# Redesigning a minibinder against a Spongiactinospora transposase

The target is a transposase from Spongiactinospora, possibly just one domain of it.

Target sequence: MNSPFAREHYGKGREEGRLEGKASVLLSILTERGIPLSNADRERITTCTDPTLMDIWARRCLTISSTEELFAERPGA

Starting binder: SMKALIRAVIRSIRRIRRRAAKTMSPREAARIVDKATEKAFNFLVDYFDKQVDPQVERLARRMRRSGLGGGSPEELSLLRRLVRQQLQQ

Predicted starting complex, target first:
């Protein structure tokens, strides 16, 4: 059930909140898979403002073996 | 727990990968795994948000009752970040 309070005044904040939620899940999945995460890797994920890039990483996160593969420029992995 | 759910999802996707590798072409298997991963990821995001939103609402309401703010978009964004940090421990 959606909170009416959260919906009223948070158009831009809701978009940021959704990206933050995705970043949190992405980091948790990589951690539980045992993928090494540098501080730079964590920062890149948590500061990403591009929802398309986040969704690319999301599709990769259960199959890659390293953050280098996660962040690779050639999508399709 | 959140960790247990994530591990269960990881195991489920690994099972799907193994079965797809036995029964279809590599291209078709990749498509099936990508779709399953997208669904599993979105499920986890929705689950995580369901844990965060009630806690943020409770904190914001307490702050408003105490005269300490709790109503601005910036304040609510900060509260969401704090709650997310607690849940990731």
């Amino acid at each position: 059930m959606n909170s009416p309070f959260a919906r009223e005044h948070y158009g831009k904040g809701r978009e940021e909140g959704r990206l933050e939620g995705k970043a949190s899940v992405l980091l948790s999945i990589l951690t539980e898979r045992g993928i090494p995460l540098s501080n730079a890797d964590r920062e890149r994920i948590t500061t990403c403002t591009d929802p398309t890039l986040m969704d690319i990483w999301a599709r990769r996160c259960l199959t890659i073996s390293s953050t280098e593969e996660l962040f690779a420029e050639r999508p399709g992995a | 727990s959140m960790k247990a759910l994530i591990r269960a999802v990881i195991r489920s996707i690994r099972r799907i990968r193994r079965r797809a590798a036995k029964t279809m072409s590599p291209r078709e298997a990749a498509r099936i795994v990508d779709k399953a991963t997208e669904k599993a990821f979105n499920f986890l995001v929705d689950y995580f948000d369901k844990q965060v939103d009630p806690q943020v609402e409770r904190l914001a309401r307490r702050m408003r009752r105490s005269g300490l703010g709790g109503g601005s978009p910036e304040e609510l964004s900060l509260l969401r970040r704090l709650v997310r940090q607690q849940l990731q421990q």

All structures and binding changes here were predicted by computer, and none was measured.

## Round 1: M2F + K3R + M24R + T37I

On the binder's first helix, Lys3 rested against the target's Glu32, and on its second, Thr37 lay against the target's Arg59 and Leu62. Met2 and the loop residue Met24 had no lasting contacts.

The variant was predicted to bind more tightly and became the parent for the next substitutions. Arg3 formed a salt bridge with Glu32, Phe2 grazed the target's Val25 and Ser28, and Arg24 stayed clear. Ile37 kept threonine's partners, plausibly suiting Leu62 better by replacing a hydroxyl with hydrocarbon. The credit could not be divided among the four.

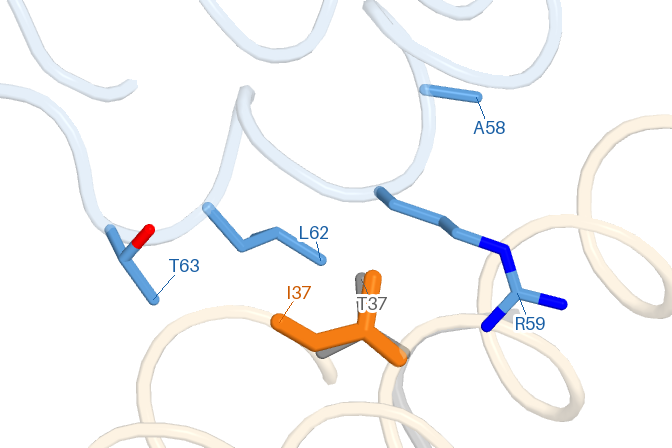
T37I beside the target's Arg59 and Leu62, with the old side chain gray, the new one orange and target residues blue. Throughout, dashed lines are the polar contacts of just the one model drawn; only those that persist from model to model count as bonds in the text.

## Round 2: F48R + R84V

The binder's Phe48 covered the target's Gly21, Ser24 and Val25. Arg84, on the third helix, paired with the target's Glu20 and hydrogen-bonded to its Gly17 backbone.

The calculation strongly disfavored this pair and found no reliable docking. Trading an aromatic surface for a charge while removing a salt bridge may have weakened this end of the interface twice over.

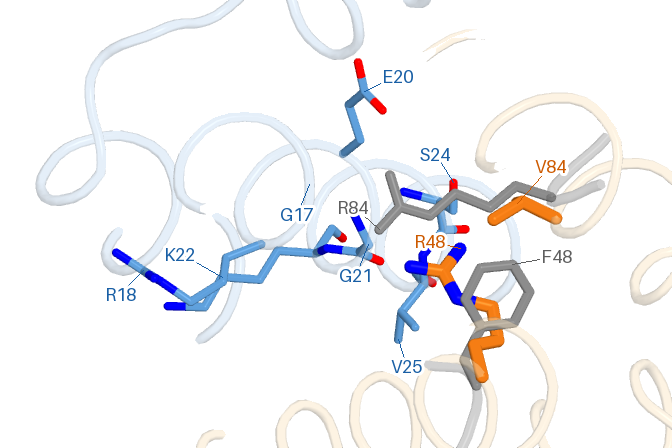
F48R + R84V overlaid on the parent's pose, near the target's Glu20, Ser24 and Val25.

## Round 3: I10F + F41W

The binder's Ile10 touched the target's Glu32, Arg33 and Leu62. Phe41 nestled among the target's Lys22, Val25, Leu26, Ile29, Ala58 and Cys61, a largely nonpolar pocket between two helices.

Predicted affinity decreased. Phe10 exchanged Glu32 for Ile29, Trp41 lost Cys61, and the binder's Ile13 and Arg17 let go of the target. The larger rings may have propped the surfaces apart.

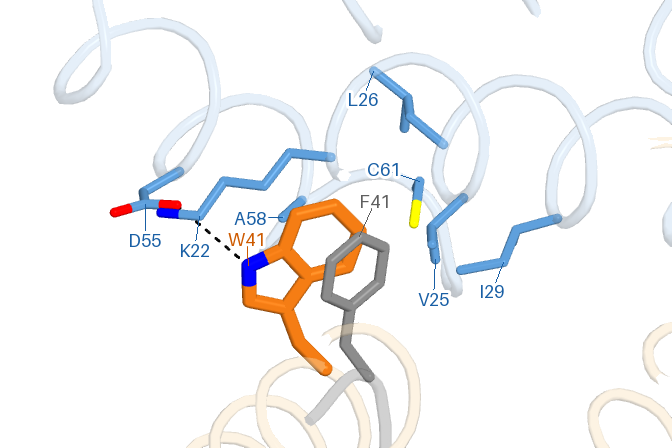
F41W among the target's Val25, Leu26, Ile29, Ala58 and Cys61.

## Round 4: R3Y + R17Q + L44W + E74Y

The binder's Arg3 paired with the target's Glu32, Arg17 leaned on its Thr63, and Leu44 sat against its Val25 and Ile29. Glu74 only brushed the target's His9.

These changes were expected to hurt considerably. Tyr3 gave up the salt bridge, Gln17 and Tyr74 held no contacts, and Trp44 kept only Val25. Tryptophan may have been too bulky for leucine's space.

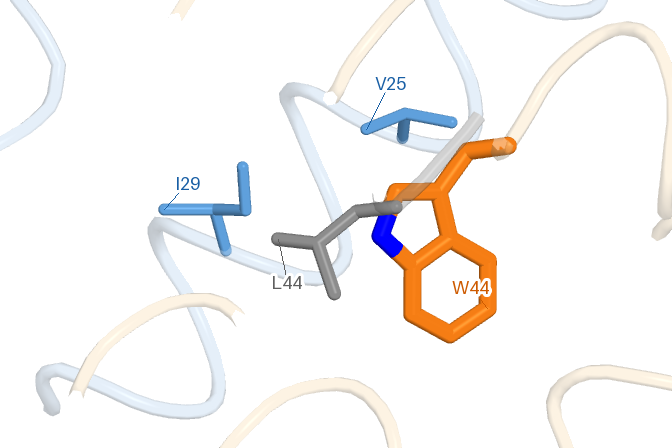
L44W next to the target's Val25 and Ile29.

## Round 5: R3Y + I13Y + F41Y + R84Y

Tyrosine replaced the binder's Arg3 and Arg84, partners of the target's Glu32 and Glu20, along with Ile13 beside the target's Leu62 and Phe41 in the pocket.

The model predicted weaker binding. Tyr13 kept Leu62, while Tyr41 hydrogen-bonded to the target's Lys22 backbone but lost Ile29 and Cys61. Both salt bridges disappeared, probably costing more than the new contacts returned.

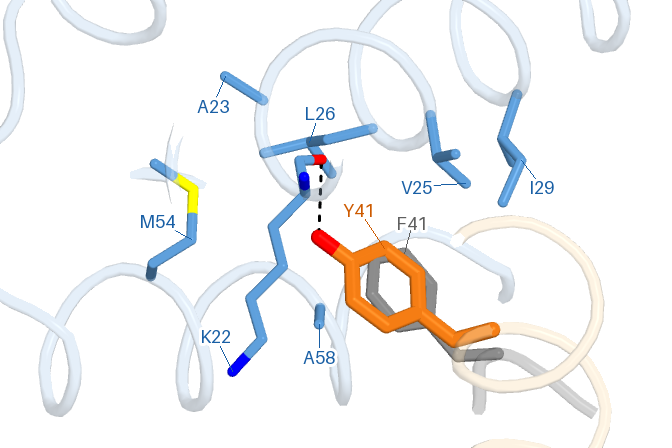
F41Y with the target's Lys22, Val25, Leu26 and Ala58.

## Round 6: R17I + V33P + D34E + V45R

The binder's Val45 lay against the target's Lys22 and Val25, and Arg17 against its Thr63. Val33 and Asp34 skimmed the target's Thr63 and Arg59, respectively.

The set was predicted to destabilize the complex severely. Arg45 lost Val25 and brought a positive charge next to Lys22, while the other three had little or no contact. Repulsion was a likely contributor, and proline may have distorted the second helix.

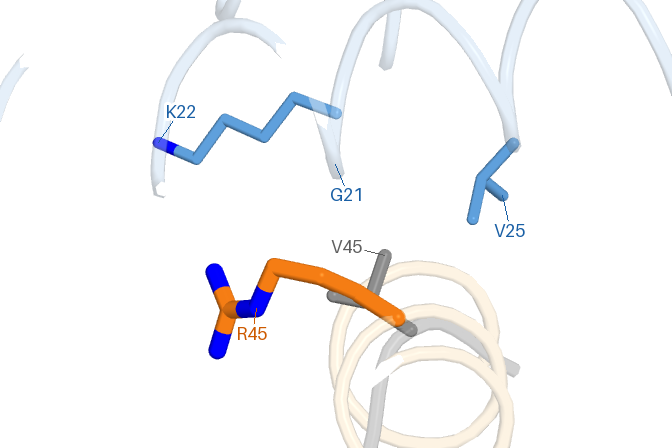
V45R near the target's Lys22 and Val25.

## Round 7: I13V + D34T + S77H + Q88L

The binder's Ile13 touched the target's Leu62, and Gln88 hydrogen-bonded to its Ser28 and Ser24 backbone. Asp34 grazed the target's Arg59, and Ser77 its Gly13, Glu16 and Glu20.

Predicted affinity was essentially unchanged, and the parent stayed. Val13 retained Leu62, Thr34 settled against Arg59, and His77 remained marginal. Leu88 lost the hydrogen bonds and the binder's Arg81 lost a salt bridge to Glu20, so these were either minor or offset by gains.

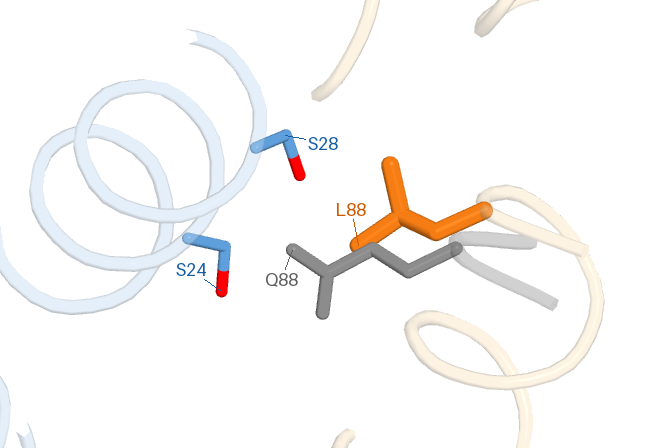
Q88L beside the target's Ser24 and Ser28.

## Round 8: V33L + L44K

The binder's Val33 scarcely reached the target's Thr63, whereas Leu44 fitted against its Val25 and Ile29.

This variant was predicted to bind far more weakly, with no dependable placement on the target. Lys44 was the likelier cause, since burying a charge against nonpolar side chains is costly.

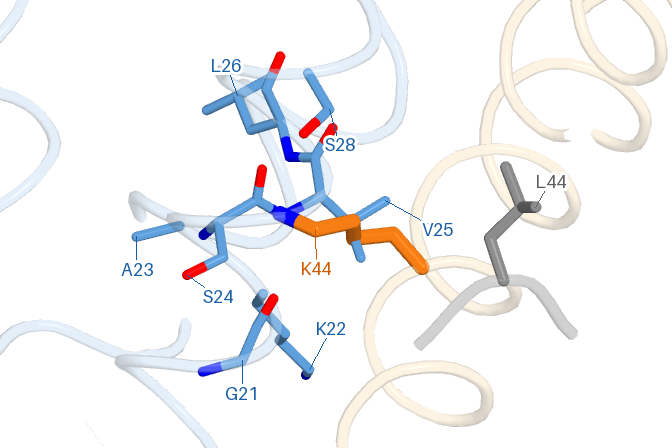
L44K superimposed on the parent's pose, near the target's Val25.

## Round 9: I6L + P54A

The binder's Ile6 contacted the target's Ser28, Ile29 and Glu32. Pro54, in the second helix, had no persistent contact.

The calculation favored the pair, making this variant the new parent. Leu6 kept Ser28 and Glu32, the binder's Phe2 settled onto Ser28, and Ala54 remained off the interface. Several contacts were also lost, so contacts alone did not explain the gain. Leucine and alanine both suit helices better than the residues they replaced, which may have steadied the binder.

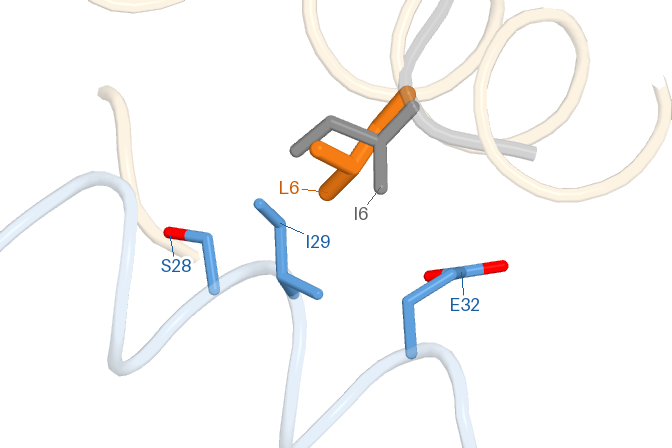
I6L alongside the target's Ser28, Ile29 and Glu32.

## Round 10: F2M + R7T + F41L + V45T

The binder's Phe2 rested on the target's Ser28, and Arg7 formed a salt bridge with its Glu32. Phe41 occupied the pocket, and Val45 met the target's Arg18, Lys22 and Val25.

Predicted affinity fell sharply, and no convincing complex emerged. A smaller pocket residue, a more polar neighbor and a missing charge pair could each have contributed.

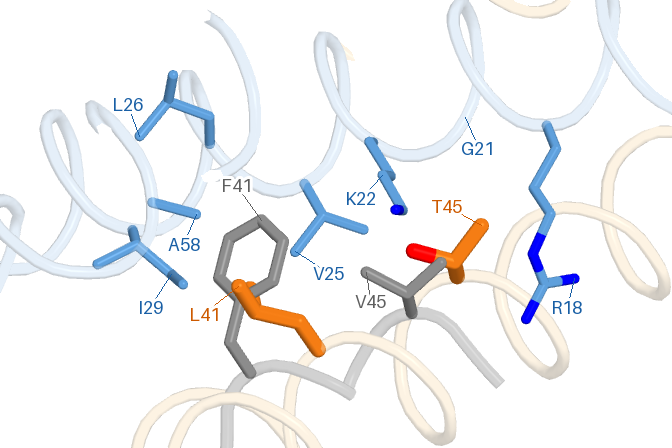
F41L + V45T near the target's Lys22, Val25, Leu26 and Ile29.

## Round 11: F2S + L6T + V33I + Q88E

The binder's Phe2 and Leu6 shared the target's Ser28, with Leu6 also reaching its Glu32. Gln88 hydrogen-bonded to the target's Ser24, and Val33 had no regular partner.

The substitutions were expected to hurt. Ser2 lost contact and Ile33 made none, though Thr6 hydrogen-bonded to Ser28 and Glu88 kept Ser24 while adding the target's Leu27. The new hydrogen bond apparently could not replace the nonpolar surface lost from the first helix.

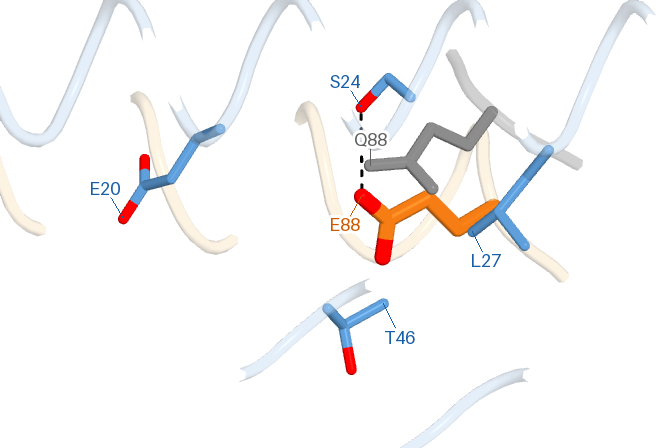
Q88E near the target's Ser24 and Leu27, with the old binder overlaid on the new pose.

## Round 12: R7L + R17L

Two arginines on the binder's first helix changed: Arg7, paired with the target's Glu32, and Arg17, touching its Thr63.

The variant was predicted to bind more weakly. Leu7 still touched Glu32 but could not form a salt bridge, and Leu17 lost Thr63. Arginine's charge and reach probably both mattered.

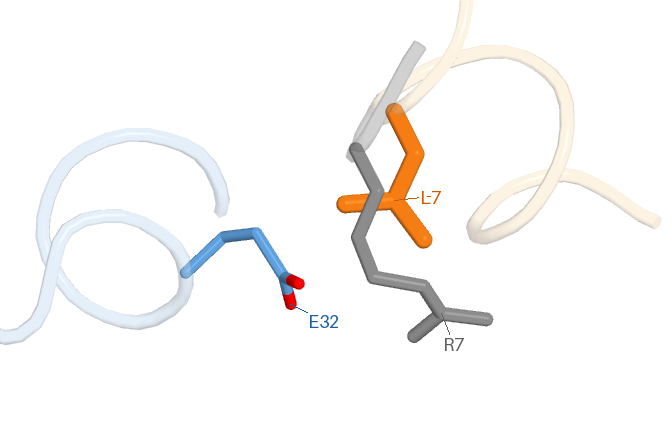
R7L next to the target's Glu32.

## Round 13: R7W + I10L

The binder's Arg7 and Ile10 both met the target's Glu32, with Ile10 extending to its Arg33 and Leu62.

The calculation disfavored this pair by a wide margin. Trp7 offered Glu32 a hydrogen bond instead of a salt bridge, and Leu10 retained only Leu62. Despite its similar size, leucine may have lacked the shape needed to span this site.

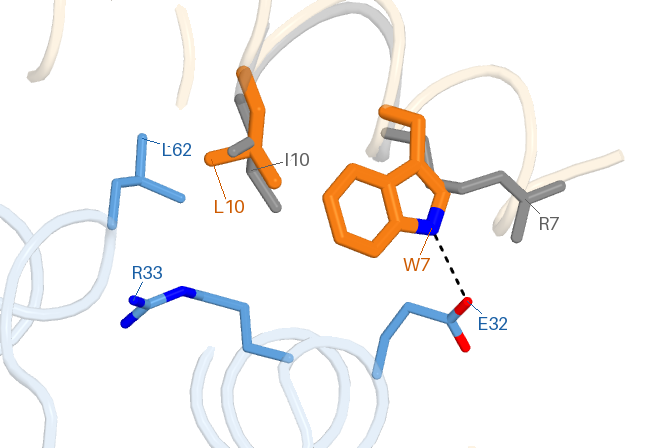
R7W + I10L by the target's Glu32, Arg33 and Leu62, with the old binder overlaid on the new pose.

## Round 14: I10K + V45Y

The binder's Ile10 spanned the target's Glu32, Arg33 and Leu62, while Val45 fitted against its Arg18, Lys22 and Val25.

A large decrease in affinity was predicted. The binder shifted, Lys10 sat near the like-charged Arg33, Tyr45 lost Val25, and the binder's Arg7 parted from Glu32. Repulsion and crowding were plausible causes.

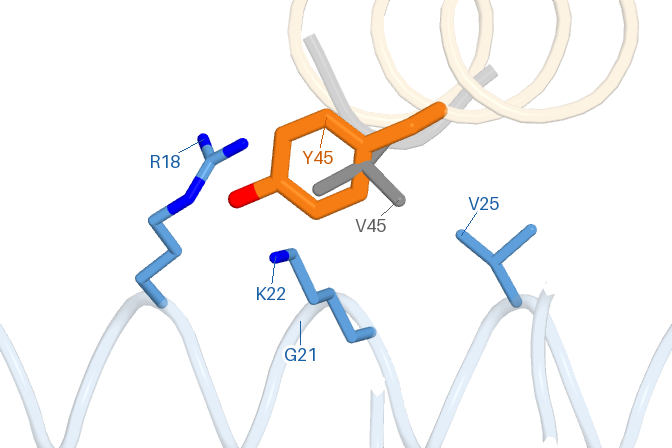
V45Y near the target's Gly21, Lys22 and Val25.

## Round 15: R3A + V33H + F41R + R81P

The binder's Arg3 paired with the target's Glu32, and Phe41 filled the pocket. Neither Val33 nor Arg81 had a stable contact in this parent.

These substitutions were predicted to destabilize the complex greatly, leaving its arrangement uncertain. A charge in the nonpolar pocket was an obvious suspect, alongside the lost salt bridge and a proline in the third helix.

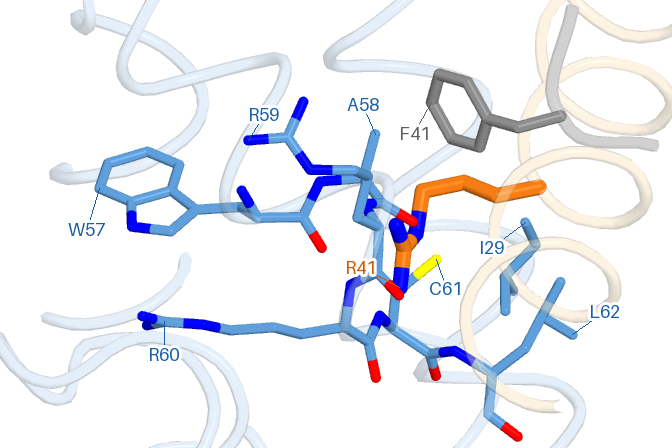
F41R placed on the parent's pose, near the target's Ile29, Ala58 and Cys61.

## Round 16: L6F + D46P + D49S + R84K

The binder's Leu6 touched the target's Ser28 and Glu32. Asp46 brushed the target's Arg18, Asp49 formed a salt bridge with it, and Arg84 paired with the target's Glu20.

Predicted affinity declined. The binder moved, with Phe6 leaving Glu32 for the target's Val25 and Ile29. Lys84 preserved its salt bridge, but Pro46 and Ser49 lost Arg18. That loss, the larger ring or helix strain from proline could have been responsible.

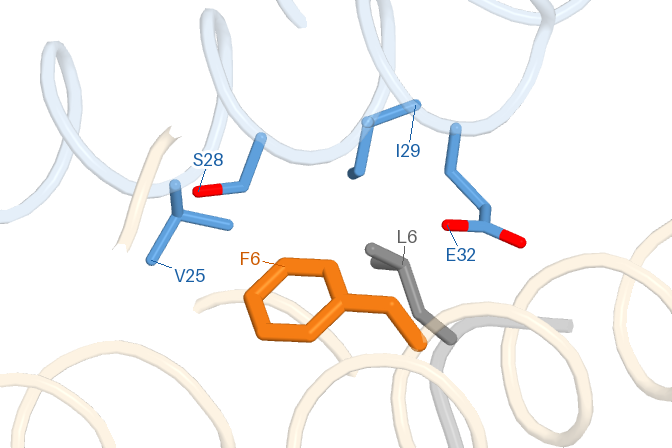
L6F among the target's Val25, Ser28, Ile29 and Glu32.

## Round 17: I37F + F41M + V45K + R84Q

The binder's Ile37 lay on the target's Arg59 and Leu62, Phe41 in the pocket, and Val45 against the target's Arg18, Lys22 and Val25. Arg84 paired with the target's Glu20.

The combination was expected to hurt badly and yielded no trustworthy docking. It probably disrupted the second helix's nonpolar face while placing lysine beside two positive residues.

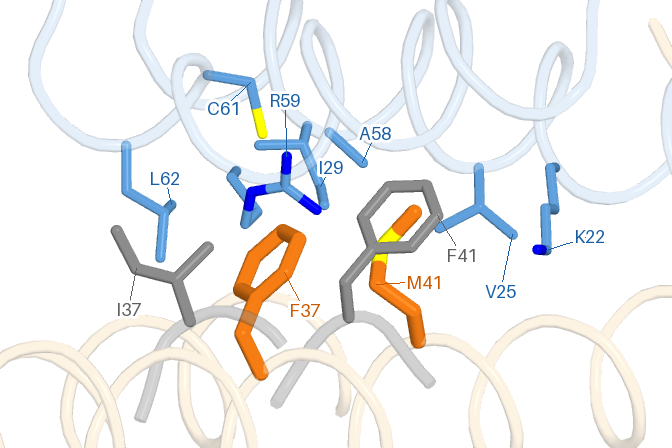
I37F + F41M near the target's Val25, Ile29, Arg59 and Leu62.

## Round 18: F2L + I10Y + R17T + V45D

Along the binder's first helix, Phe2 met the target's Ser28, Ile10 its Glu32, Arg33 and Leu62, and Arg17 its Thr63. Val45 touched the target's Arg18, Lys22 and Val25.

Much weaker binding was predicted, and the model could not place the binder with confidence. Although aspartate complements nearby positive charges, it would cover Val25 poorly, and Tyr10 may have been too large.

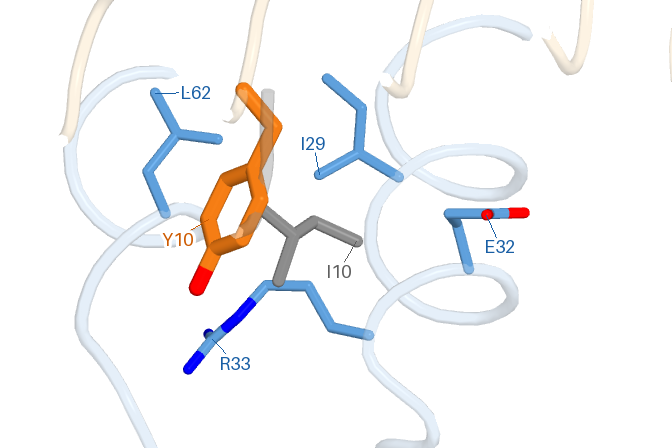
I10Y near the target's Glu32, Arg33 and Leu62.

## Round 19: L6M + V33L + F41Y + F48N

The binder's Leu6 contacted the target's Ser28 and Glu32, Phe41 held the pocket, and Phe48 covered the target's Ser24 and Val25. Val33 had no lasting partner.

The calculation disfavored the variant. Met6 added the target's Ile29, and Leu33 grazed its Thr63. Tyr41 again hydrogen-bonded to the Lys22 backbone but lost Cys61, while Asn48 kept only Val25. Poorer nonpolar coverage may have outweighed the added contacts.

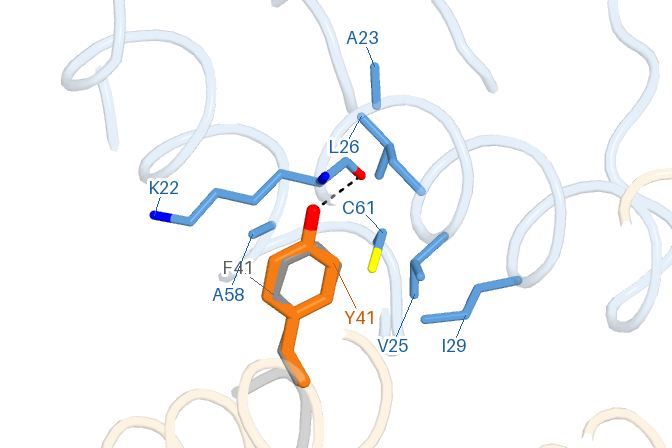
F41Y among the target's Lys22, Val25, Ile29 and Cys61.

## The resulting design

The best design came from round 9 and carried M2F + K3R + I6L + M24R + T37I + P54A. It was predicted to bind far more tightly than the starting binder, with a confidently modelled interface.

Final sequence: SFRALLRAVIRSIRRIRRRAAKTRSPREAARIVDKAIEKAFNFLVDYFDKQVDAQVERLARRMRRSGLGGGSPEELSLLRRLVRQQLQQ

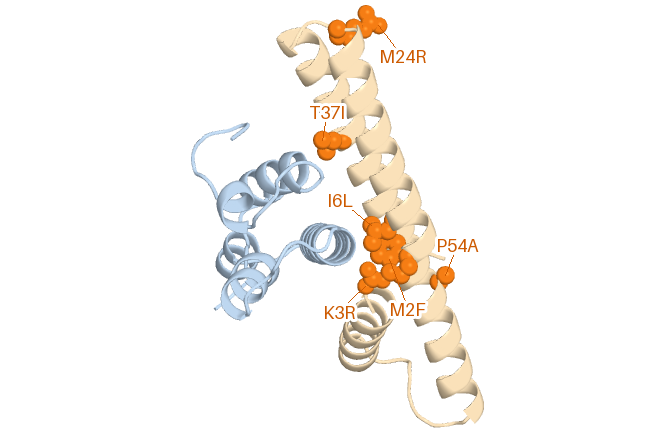
The final complex, with the target pale blue, the binder pale orange and side chains that differ from the start as orange spheres.

## What this target wants

No substitution was tried alone, so these preferences are inferences. The predictions favor a nonpolar face on the binder's second helix: Phe41 in the pocket, Leu44, Val45 and Phe48 around the target's Val25, and Ile37 against its Arg59 and Leu62. Every variant that changed position 41, 44, 45 or 48 was disfavored, whether the replacement was larger, smaller or charged.

On the binder's first helix, they favor Phe2 and Leu6 over the target's Ser28, Ile10 reaching its Leu62, and Arg17 against its Thr63. Around the edges they favor complementary charges: the binder's Arg3 and Arg7 with the target's Glu32, Arg84 with its Glu20, and Asp49 with its Arg18. Binder positions 13, 34, 77 and 88 looked more forgiving.

The predictions argue against burying charges in the nonpolar patch, placing positive residues at binder positions 10 and 45, adding prolines to helices, and trading close packing or a salt bridge for a hydrogen bond.